# A minibinder on the helical face of a bacterial peptidase

An isoleucine sits on one helix of this peptidase from Pseudomonadota, a greasy side chain with arginines, a lysine and an aspartate for neighbors. A binder at this site meets oil and charge side by side.

The target sequence: MIATIRHKGLRHLYERGETHGVSGDQIKRLRRILILLDNAASLDDLDAMPGMRLHPKTGDLKGMWSLSVTGNWRVVFRFDDGDVNDVDLLDYH

The starting minibinder, 63 residues long: MEMTRAELFTAVFMLLDKKEAEEGRPLTPEEKKEVAREFFEKNISDEKEQERLLEKMVELAIN

Here is the predicted structure of the unmutated complex.
Amino acid sequence: MIATIRHKGLRHLYERGETHGVSGDQIKRLRRILILLDNAASLDDLDAMPGMRLHPKTGDLKGMWSLSVTGNWRVVFRFDDGDVNDVDLLDYH
Amino acid sequence: MEMTRAELFTAVFMLLDKKEAEEGRPLTPEEKKEVAREFFEKNISDEKEQERLLEKMVELAIN
Repeated sequence: MIATIRHKGLRHLYERGETHGVSGDQIKRLRRILILLDNAASLDDLDAMPGMRLHPKTGDLKGMWSLSVTGNWRVVFRFDDGDVNDVDLLDYH
Repeated sequence: MEMTRAELFTAVFMLLDKKEAEEGRPLTPEEKKEVAREFFEKNISDEKEQERLLEKMVELAIN
């Protein structure tokens, strides 16, 4: 279950369904990622759809996981026993 | 064996994508809702759970 979201636009999409804080071409993918994060019992649940590319982060984001959105955009988060925290939307150019 | 919630949502997303490919167009919000409803009815025996998952789809995935 999602407990905290760092990215304001993603938080508004999750809490209120508001789309103006994210790119229009990302909305479908982000909504699906949010549902899966909210309902995942394990990390395996998060890599089931094609193109998710779940992987652990290193360096400054050590302890976080990454999912692919579109292009170089990623959703990153902490996962501990079904609890999802610090959800963020980042561009890796 | 029962499907988990995450497995049920993954299956619905893949089914929606398949139907859009077959139709050659995006499905409307109402069409997506009916696809999800039919899938949940066939695969979930508990009607309260069917409604809970369908509500989540409407809130986050259909619009």

Nobody has measured binding here; every structure and outcome comes from a computer prediction.

The binder's first helix lies across target Ile35, Leu36 and Met49 and forms salt bridges with target Lys28 and Arg32. Its third helix reaches target Tyr14, Arg31, Ile35 and Asp38. All substitutions are in the binder, and each mutant is compared with the parent, the best design so far.

## The aromatic side chains near target Ile35

Q: Would I regret ordering F9L, F13W and L60I together?

A: Probably; predicted binding gets worse. Leu9 only grazes target Ile35 and Asn39, where phenylalanine packed, and Trp13 loses target Met49. Ile60 gives up target Tyr14 and a backbone hydrogen bond to Arg31, while binder Arg5 slips off target Asn39. All three replacements are hydrophobic, which suggests that shape matters too.

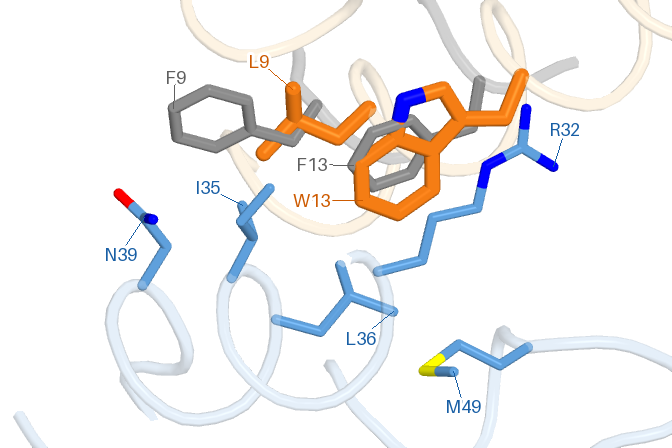
F13W and F9L, with old side chains in gray, new ones in orange, and target Arg32, Ile35, Leu36, Asn39 and Met49 in blue. Throughout, dashed lines are the polar contacts of just the one model drawn; a bond that most other predictions lack is treated as absent in the text.

Q: Do F9Y, K19R, A61V and N63Q make the complex less stable?

A: No, it is predicted to become more stable, and this mutant becomes the parent. Tyr9 keeps the ring against target Ile35 and Asn39, and Val61 packs on Ile35, which alanine hardly reached. Gln63 rests against target Arg31, while Arg19 has no steady contact. Binder Thr4 gains a hydrogen bond to target Asp45, though the backbone bonds from positions 60 and 63 to Arg31 disappear. Fuller coverage of Ile35 may help, but no single substitution can claim the gain.

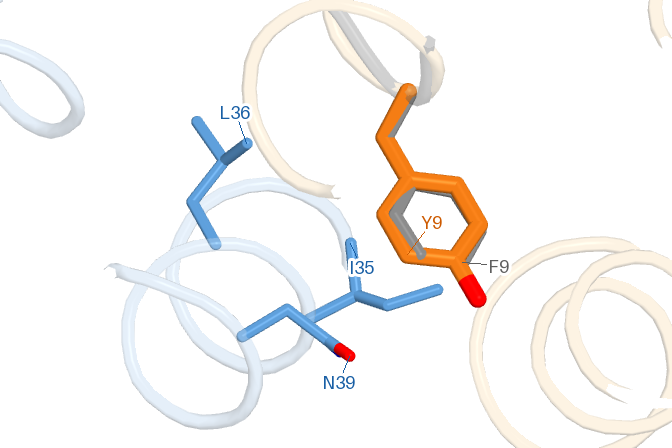
F9Y beside target Ile35, Leu36 and Asn39.

Q: Consider T4N, R5H, T10Y and F13E. Do they raise, lower or preserve binding?

A: They lower it in the model. Glu13 keeps only target Arg32, abandoning Ile35, Leu36 and Met49, a hydrophobic surface ill suited to a carboxylate. Tyr10 trades target Ala48 for Leu36 and Pro50, and binder Ala6 loses target Asp45. Asn4 retains the hydrogen bond and His5 packs on target Asn39, apparently without making up the difference.

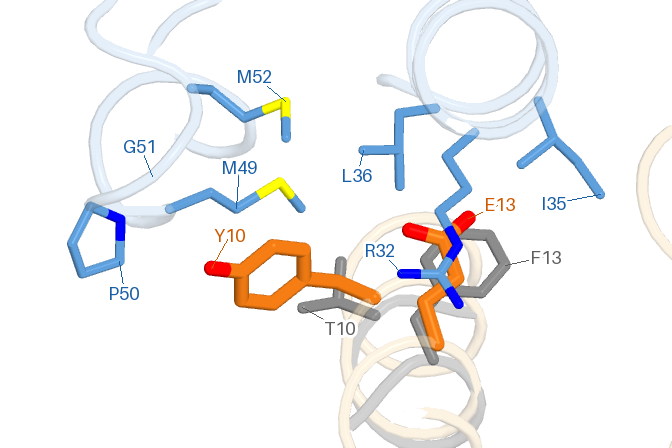
F13E and T10Y near target Arg32, Ile35, Leu36, Met49 and Pro50.

Q: True or false: R5A, F13T and E20F would favor binding.

A: False; they are predicted to disfavor it strongly. Thr13 holds only target Arg32, probably being too short to span the patch the ring covered. Phe20 cannot replace glutamate's salt bridge to target Lys28 and finds no lasting partner. Ala5, like the arginine before it, just brushes target Asn39.

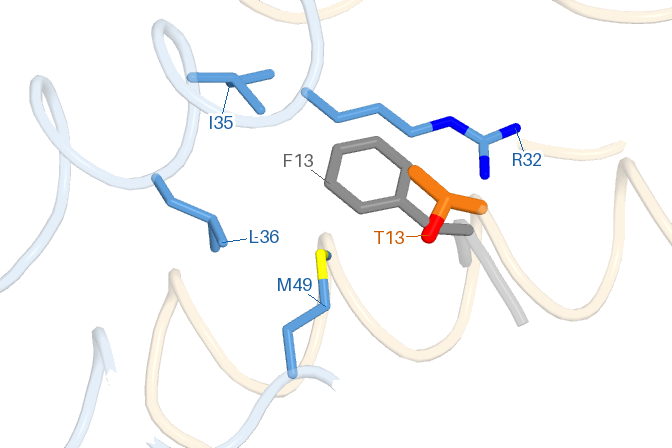
F13T with target Arg32, Ile35, Leu36 and Met49.

## Around target Asp45, Pro50 and Tyr14

Q: Give me a call on T4V, E7W, M14F and L60A: keep, cut or indifferent?

A: Cut; computed binding is far worse. Ala60 loses leucine's packing on target Tyr14 and Ile35, and binder Lys56 loses its salt bridge to target Asp38. Valine has no hydroxyl to continue Thr4's hydrogen bond to target Asp45. Trp7 removes a negative charge near Asp45 but makes no steady contact, and Phe14 leaves target Pro50.

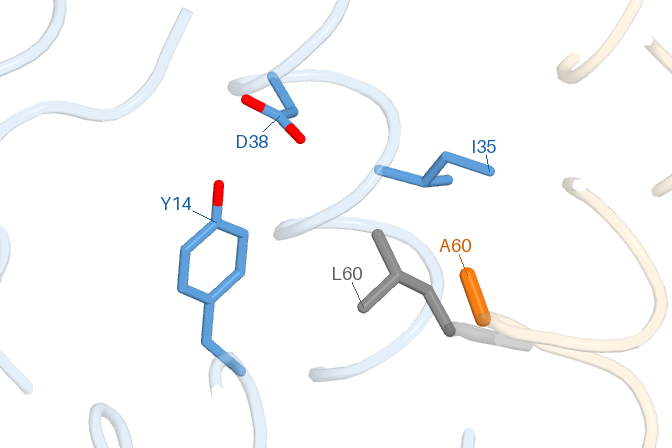
L60A with target Tyr14, Ile35 and Asp38.

Q: Could you tell me whether M14V tends to improve or spoil binding?

A: It seems to do neither in the prediction, so the parent stays. Binder Met14 packs on target Pro50, whereas the shorter valine has no steady contact. That bit of packing appears dispensable.

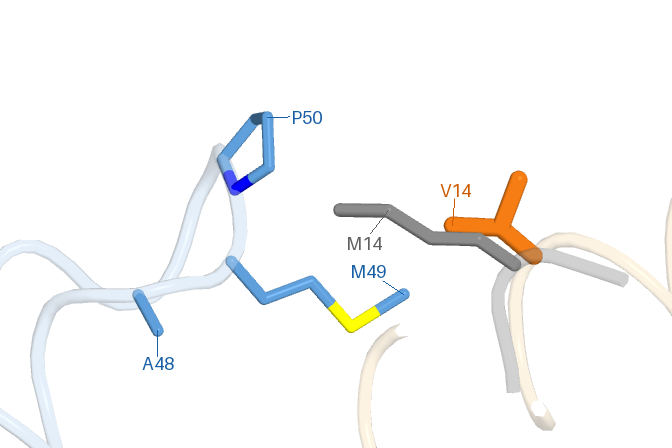
M14V near target Ala48, Met49 and Pro50.

Q: Are A6K, F13K and E20D a combination I'd regret ordering?

A: Very likely; predicted binding is much worse, and the model cannot place the binder reliably. Judging from the parent, Lys13 would bring a positive charge onto hydrophobic ground beside target Arg32. Lys6 adds length where alanine fits against target Asp45, and Asp20 shortens the reach toward target Lys28.

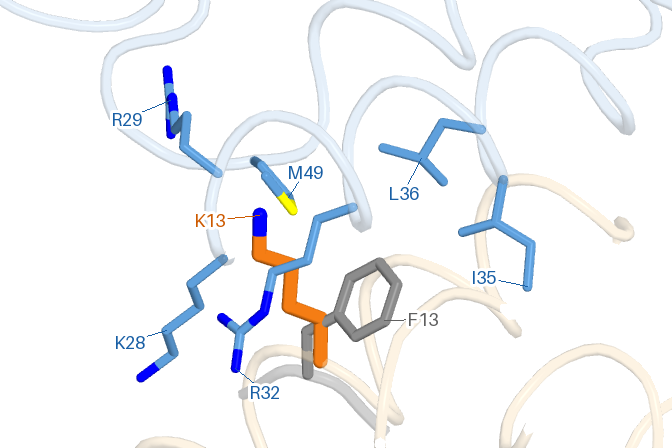
F13K laid onto the parent's pose, with target Lys28, Arg32, Ile35, Leu36 and Met49.

Q: Does E7Q make the association less stable?

A: No, the modelled association becomes more stable, and this is the new parent. Binder Glu7 sits close to target Asp45, negative against negative. Glutamine is similar in size but neutral, and touches Asp45 only lightly. With no other substitution involved, relief of that repulsion is the likely explanation.

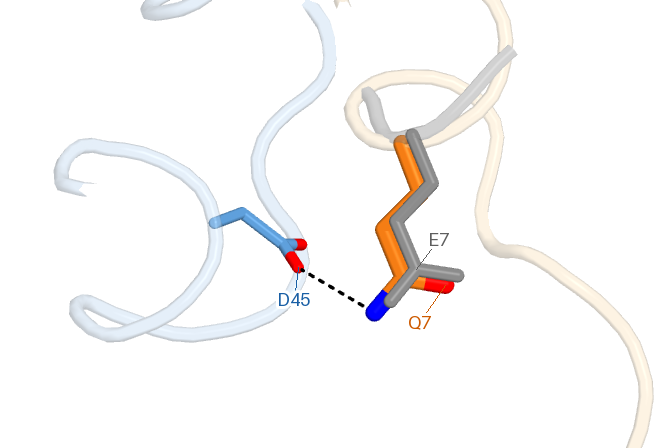
E7Q next to target Asp45.

## The middle of the first helix and the binder's tail

Q: Consider Q7N, F13L and D17E. What happens to binding?

A: The prediction drops sharply. Leu13 keeps target Arg32 and Met49 but misses Ile35 and Leu36, although binder Met57 now packs on Ile35. Glu17 preserves the salt bridges to target Lys28 and Arg32 and adds packing on Arg32, while Asn7 skims target Asp45 and Ala48. The missing ring is the main suspect, though it is not tested alone here.

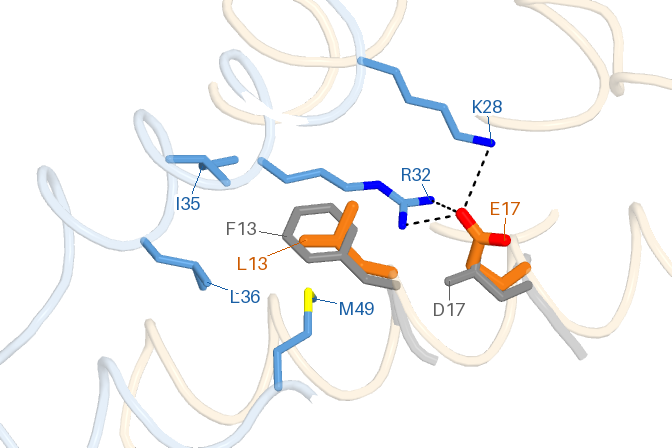
F13L and D17E with target Lys28, Arg32, Ile35, Leu36 and Met49.

Q: True or false: I62L would favor binding.

A: False; predicted binding is about the same, and the parent is retained. Neither side chain at this position in the binder's tail makes steady contact with the target, so swapping isomers has little to act on.

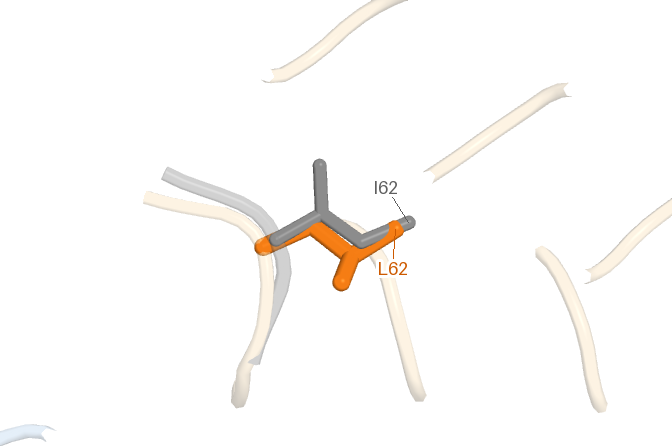
I62L, with no target residue close enough to be drawn.

Q: Keep, cut or indifferent on R5K, F13Y and V61T?

A: Cut; modelled binding worsens greatly. The contacts do little to explain so large a fall. Lys5 still packs on target Asn39, Tyr13 keeps all of phenylalanine's partners, and only Thr61 loosens its hold on target Ile35. Both Tyr13 and Thr61 bring a hydroxyl toward hydrophobic surface, which could be costly if it is buried without a partner.

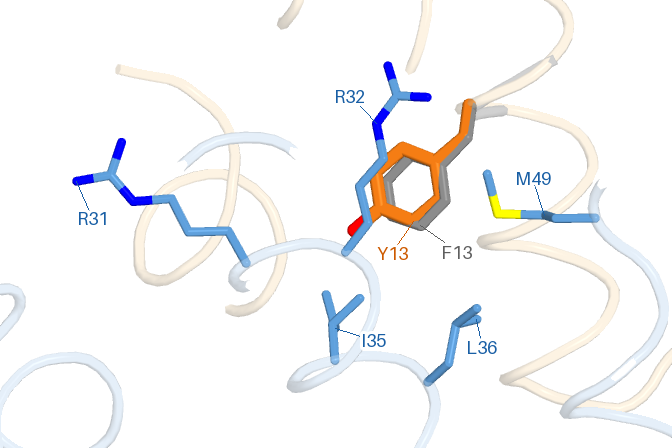
F13Y with target Arg31, Arg32, Ile35, Leu36 and Met49.

## The rim from target Asp38 to Asp45

Q: I'd like to know whether R5Y, A6I, E59D and Q63N tend to improve or spoil binding.

A: They are predicted to spoil it badly. Ile6 adds target Leu36 and Ala40 to alanine's contacts with Asn39 and Asp45, while Tyr5 scarcely meets Asn39, where arginine packed. Asn63 swaps packing on target Arg31 for a backbone hydrogen bond, and position 59 still has no steady contact. Isoleucine may be crowding a tight spot, since touching more residues need not mean fitting better.

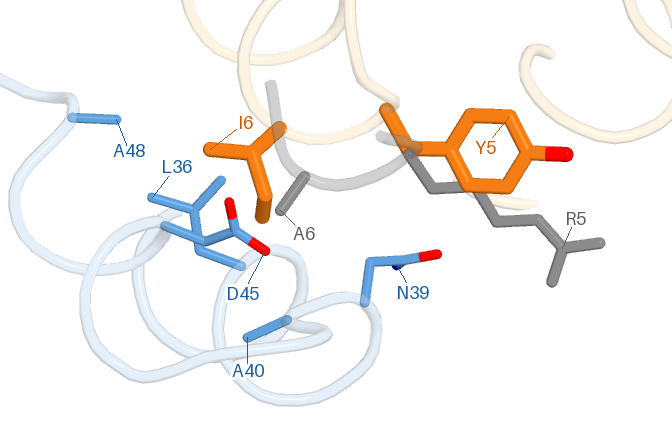
A6I and R5Y with target Leu36, Asn39, Ala40, Asp45 and Ala48.

Q: Would I regret ordering T4W, A6I, T10F and E59W?

A: Probably; computed binding gets far worse. Trp4 forfeits the hydrogen bond to target Asp45, and Trp59 only grazes target Tyr14 and Glu15. Ile6 leaves target Asn39 and reaches Leu36, Ala40 and Met49, while Phe10 shifts from target Ala48 toward Pro50. Binder Phe13 loses target Met49, hinting that the added bulk displaces the helix.

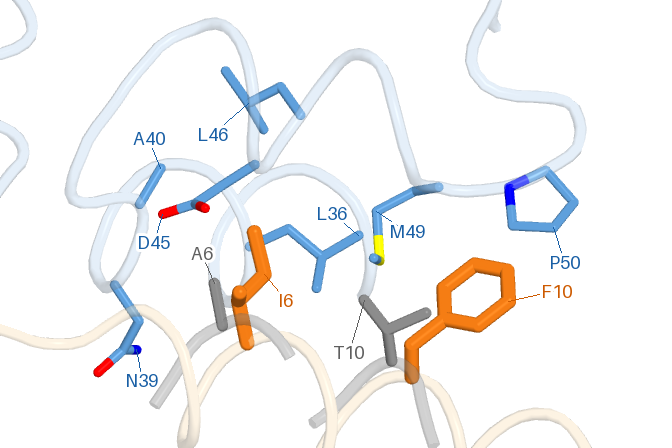
A6I and T10F with target Leu36, Asn39, Ala40, Asp45, Met49 and Pro50.

Q: Do T4D, K56Q and E59R destabilize the association?

A: No, it is predicted to be more stable, and all three pass into the new parent. Gln56 keeps lysine's packing on target Ile35 and exchanges the salt bridge to Asp38 for hydrogen bonds to both Asp38 and Asn39. An amide can donate and accept, which plausibly suits this pair. Arg59 has no steady contact, and Asp4 replaces a hydrogen bond with a like charge near target Asp45. That looks unfavorable, so the contacts explain this shared gain only in part.

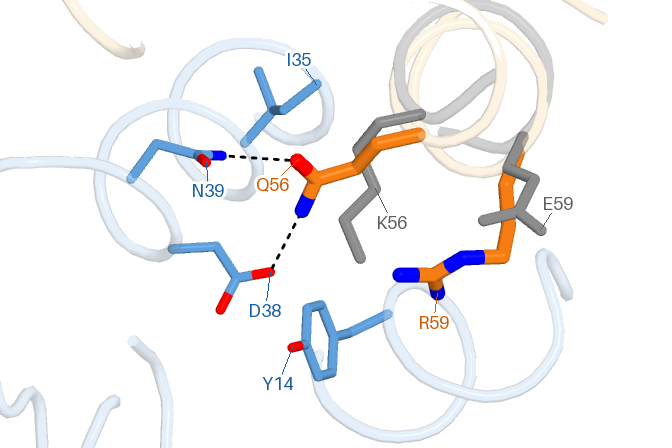
K56Q and E59R with target Tyr14, Ile35, Asp38 and Asn39.

## The hydrophobic patch and its basic border

Q: Consider T10N, E20Y and Q63E. Is binding raised, lowered or preserved?

A: Lowered, according to the model. Glu63 adds a salt bridge to target Arg31, but Tyr20 loses the one to target Lys28. Asn10 keeps target Met49 and trades Ala48 for Leu36, putting a polar amide against greasy side chains. Whatever the new bridge is worth, it does not appear to cover these changes.

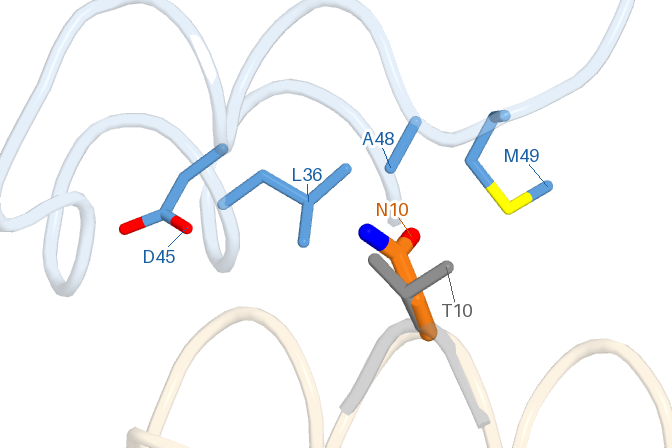
T10N with target Leu36, Asp45, Ala48 and Met49.

Q: True or false: F13E by itself would favor binding.

A: False; it is predicted to disfavor binding heavily, leaving no trustworthy pose. The parent's Phe13 lies against target Arg32, Ile35, Leu36 and Met49. Glutamate might pair with the arginine but offers little to the hydrophobic residues. This lone substitution is the clearest evidence that the position matters.

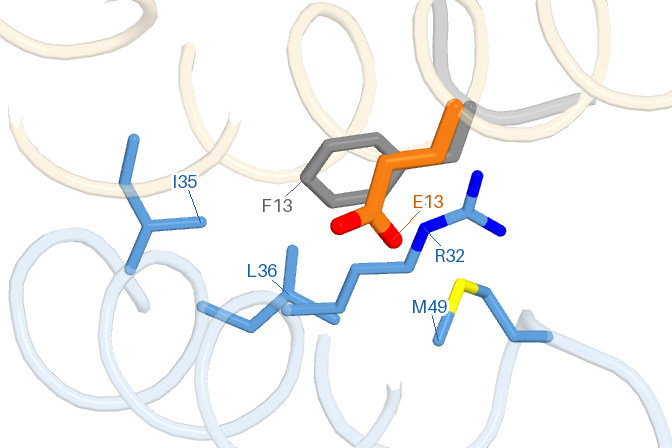
F13E laid onto the parent's pose, with target Arg32, Ile35, Leu36 and Met49.

Q: What's your call on T10F, F13Y, E20W and Q63K?

A: Cut; predicted binding is far worse, and the binder's placement becomes uncertain. In the parent's pose, Phe10 would add bulk by target Ala48 and Met49, and Tyr13 would add a hydroxyl to the patch. Trp20 removes the acid facing target Lys28, while Lys63 puts a positive charge near target Arg31. Any of these could contribute.

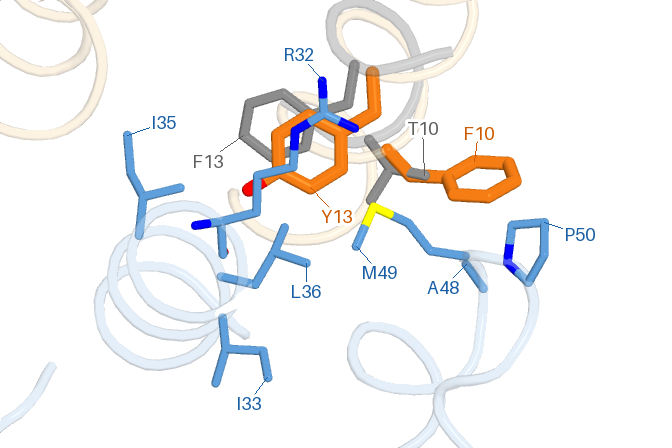
F13Y and T10F laid onto the parent's pose, with target Arg32, Ile35, Leu36, Ala48, Met49 and Pro50.

Q: Could you say whether Y9E, L16Q and L60F tend to improve or spoil binding?

A: They spoil it severely in the prediction, and no dependable pose emerges. Glu9 replaces a ring on target Ile35 and Asn39 with a charge, and Phe60 may be too large for leucine's place against target Tyr14 and Ile35. Leu16 hardly touches target Arg32, so any effect of Gln16 could be indirect.

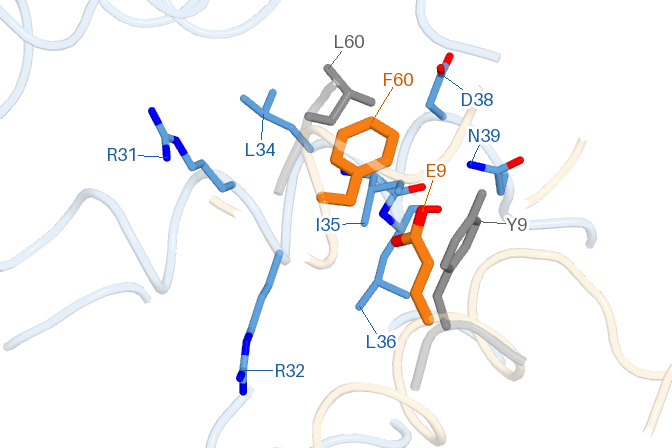
L60F and Y9E laid onto the parent's pose, with target Arg31, Ile35, Leu36, Asp38 and Asn39.

## What this target wants

The best design carries T4D, E7Q, F9Y, K19R, K56Q, E59R, A61V and N63Q. Its predicted binding is far better than the starting design's, and its interface is modelled with confidence.

Its sequence: MEMDRAQLYTAVFMLLDKREAEEGRPLTPEEKKEVAREFFEKNISDEKEQERLLEQMVRLVIQ

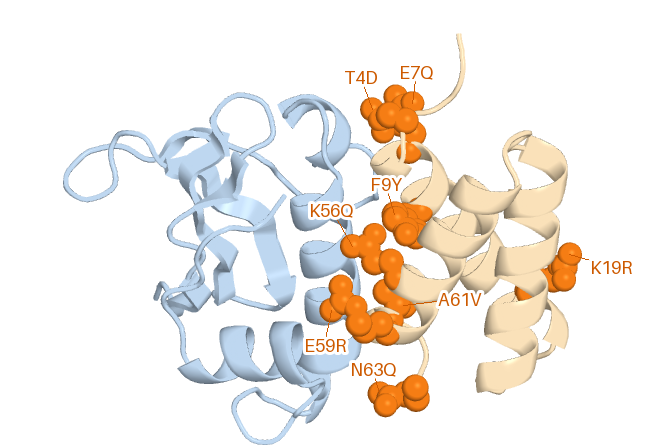
The final complex, with the target in pale blue, the binder in pale orange and side chains that differ from the start as orange spheres.

Above all, the predictions favor phenylalanine at binder position 13, spanning target Arg32, Ile35, Leu36 and Met49. Every mutant that replaces it fares worse, even with another aromatic, though only glutamate is tested alone. The rest of the cover on target Ile35 comes mainly from an aromatic ring at binder position 9, leucine at 60 and valine at 61.

Around that core, the predictions favor acids at binder positions 17 and 20, facing target Lys28 and Arg32, and small side chains at 6 and 10. The best design also uses binder Gln56 to bond with target Asp38 and Asn39, Arg5 to pack on Asn39, and Gln63 to rest on Arg31. These preferences come from grouped substitutions and are correspondingly tentative. Neutral glutamine beats glutamate at binder position 7 on its own, while positions 14 and 62 tolerate the swaps tested singly.

The models argue against charge or extra polarity on the hydrophobic patch, bulk at binder positions 6 and 10, and giving up the salt bridge to target Lys28.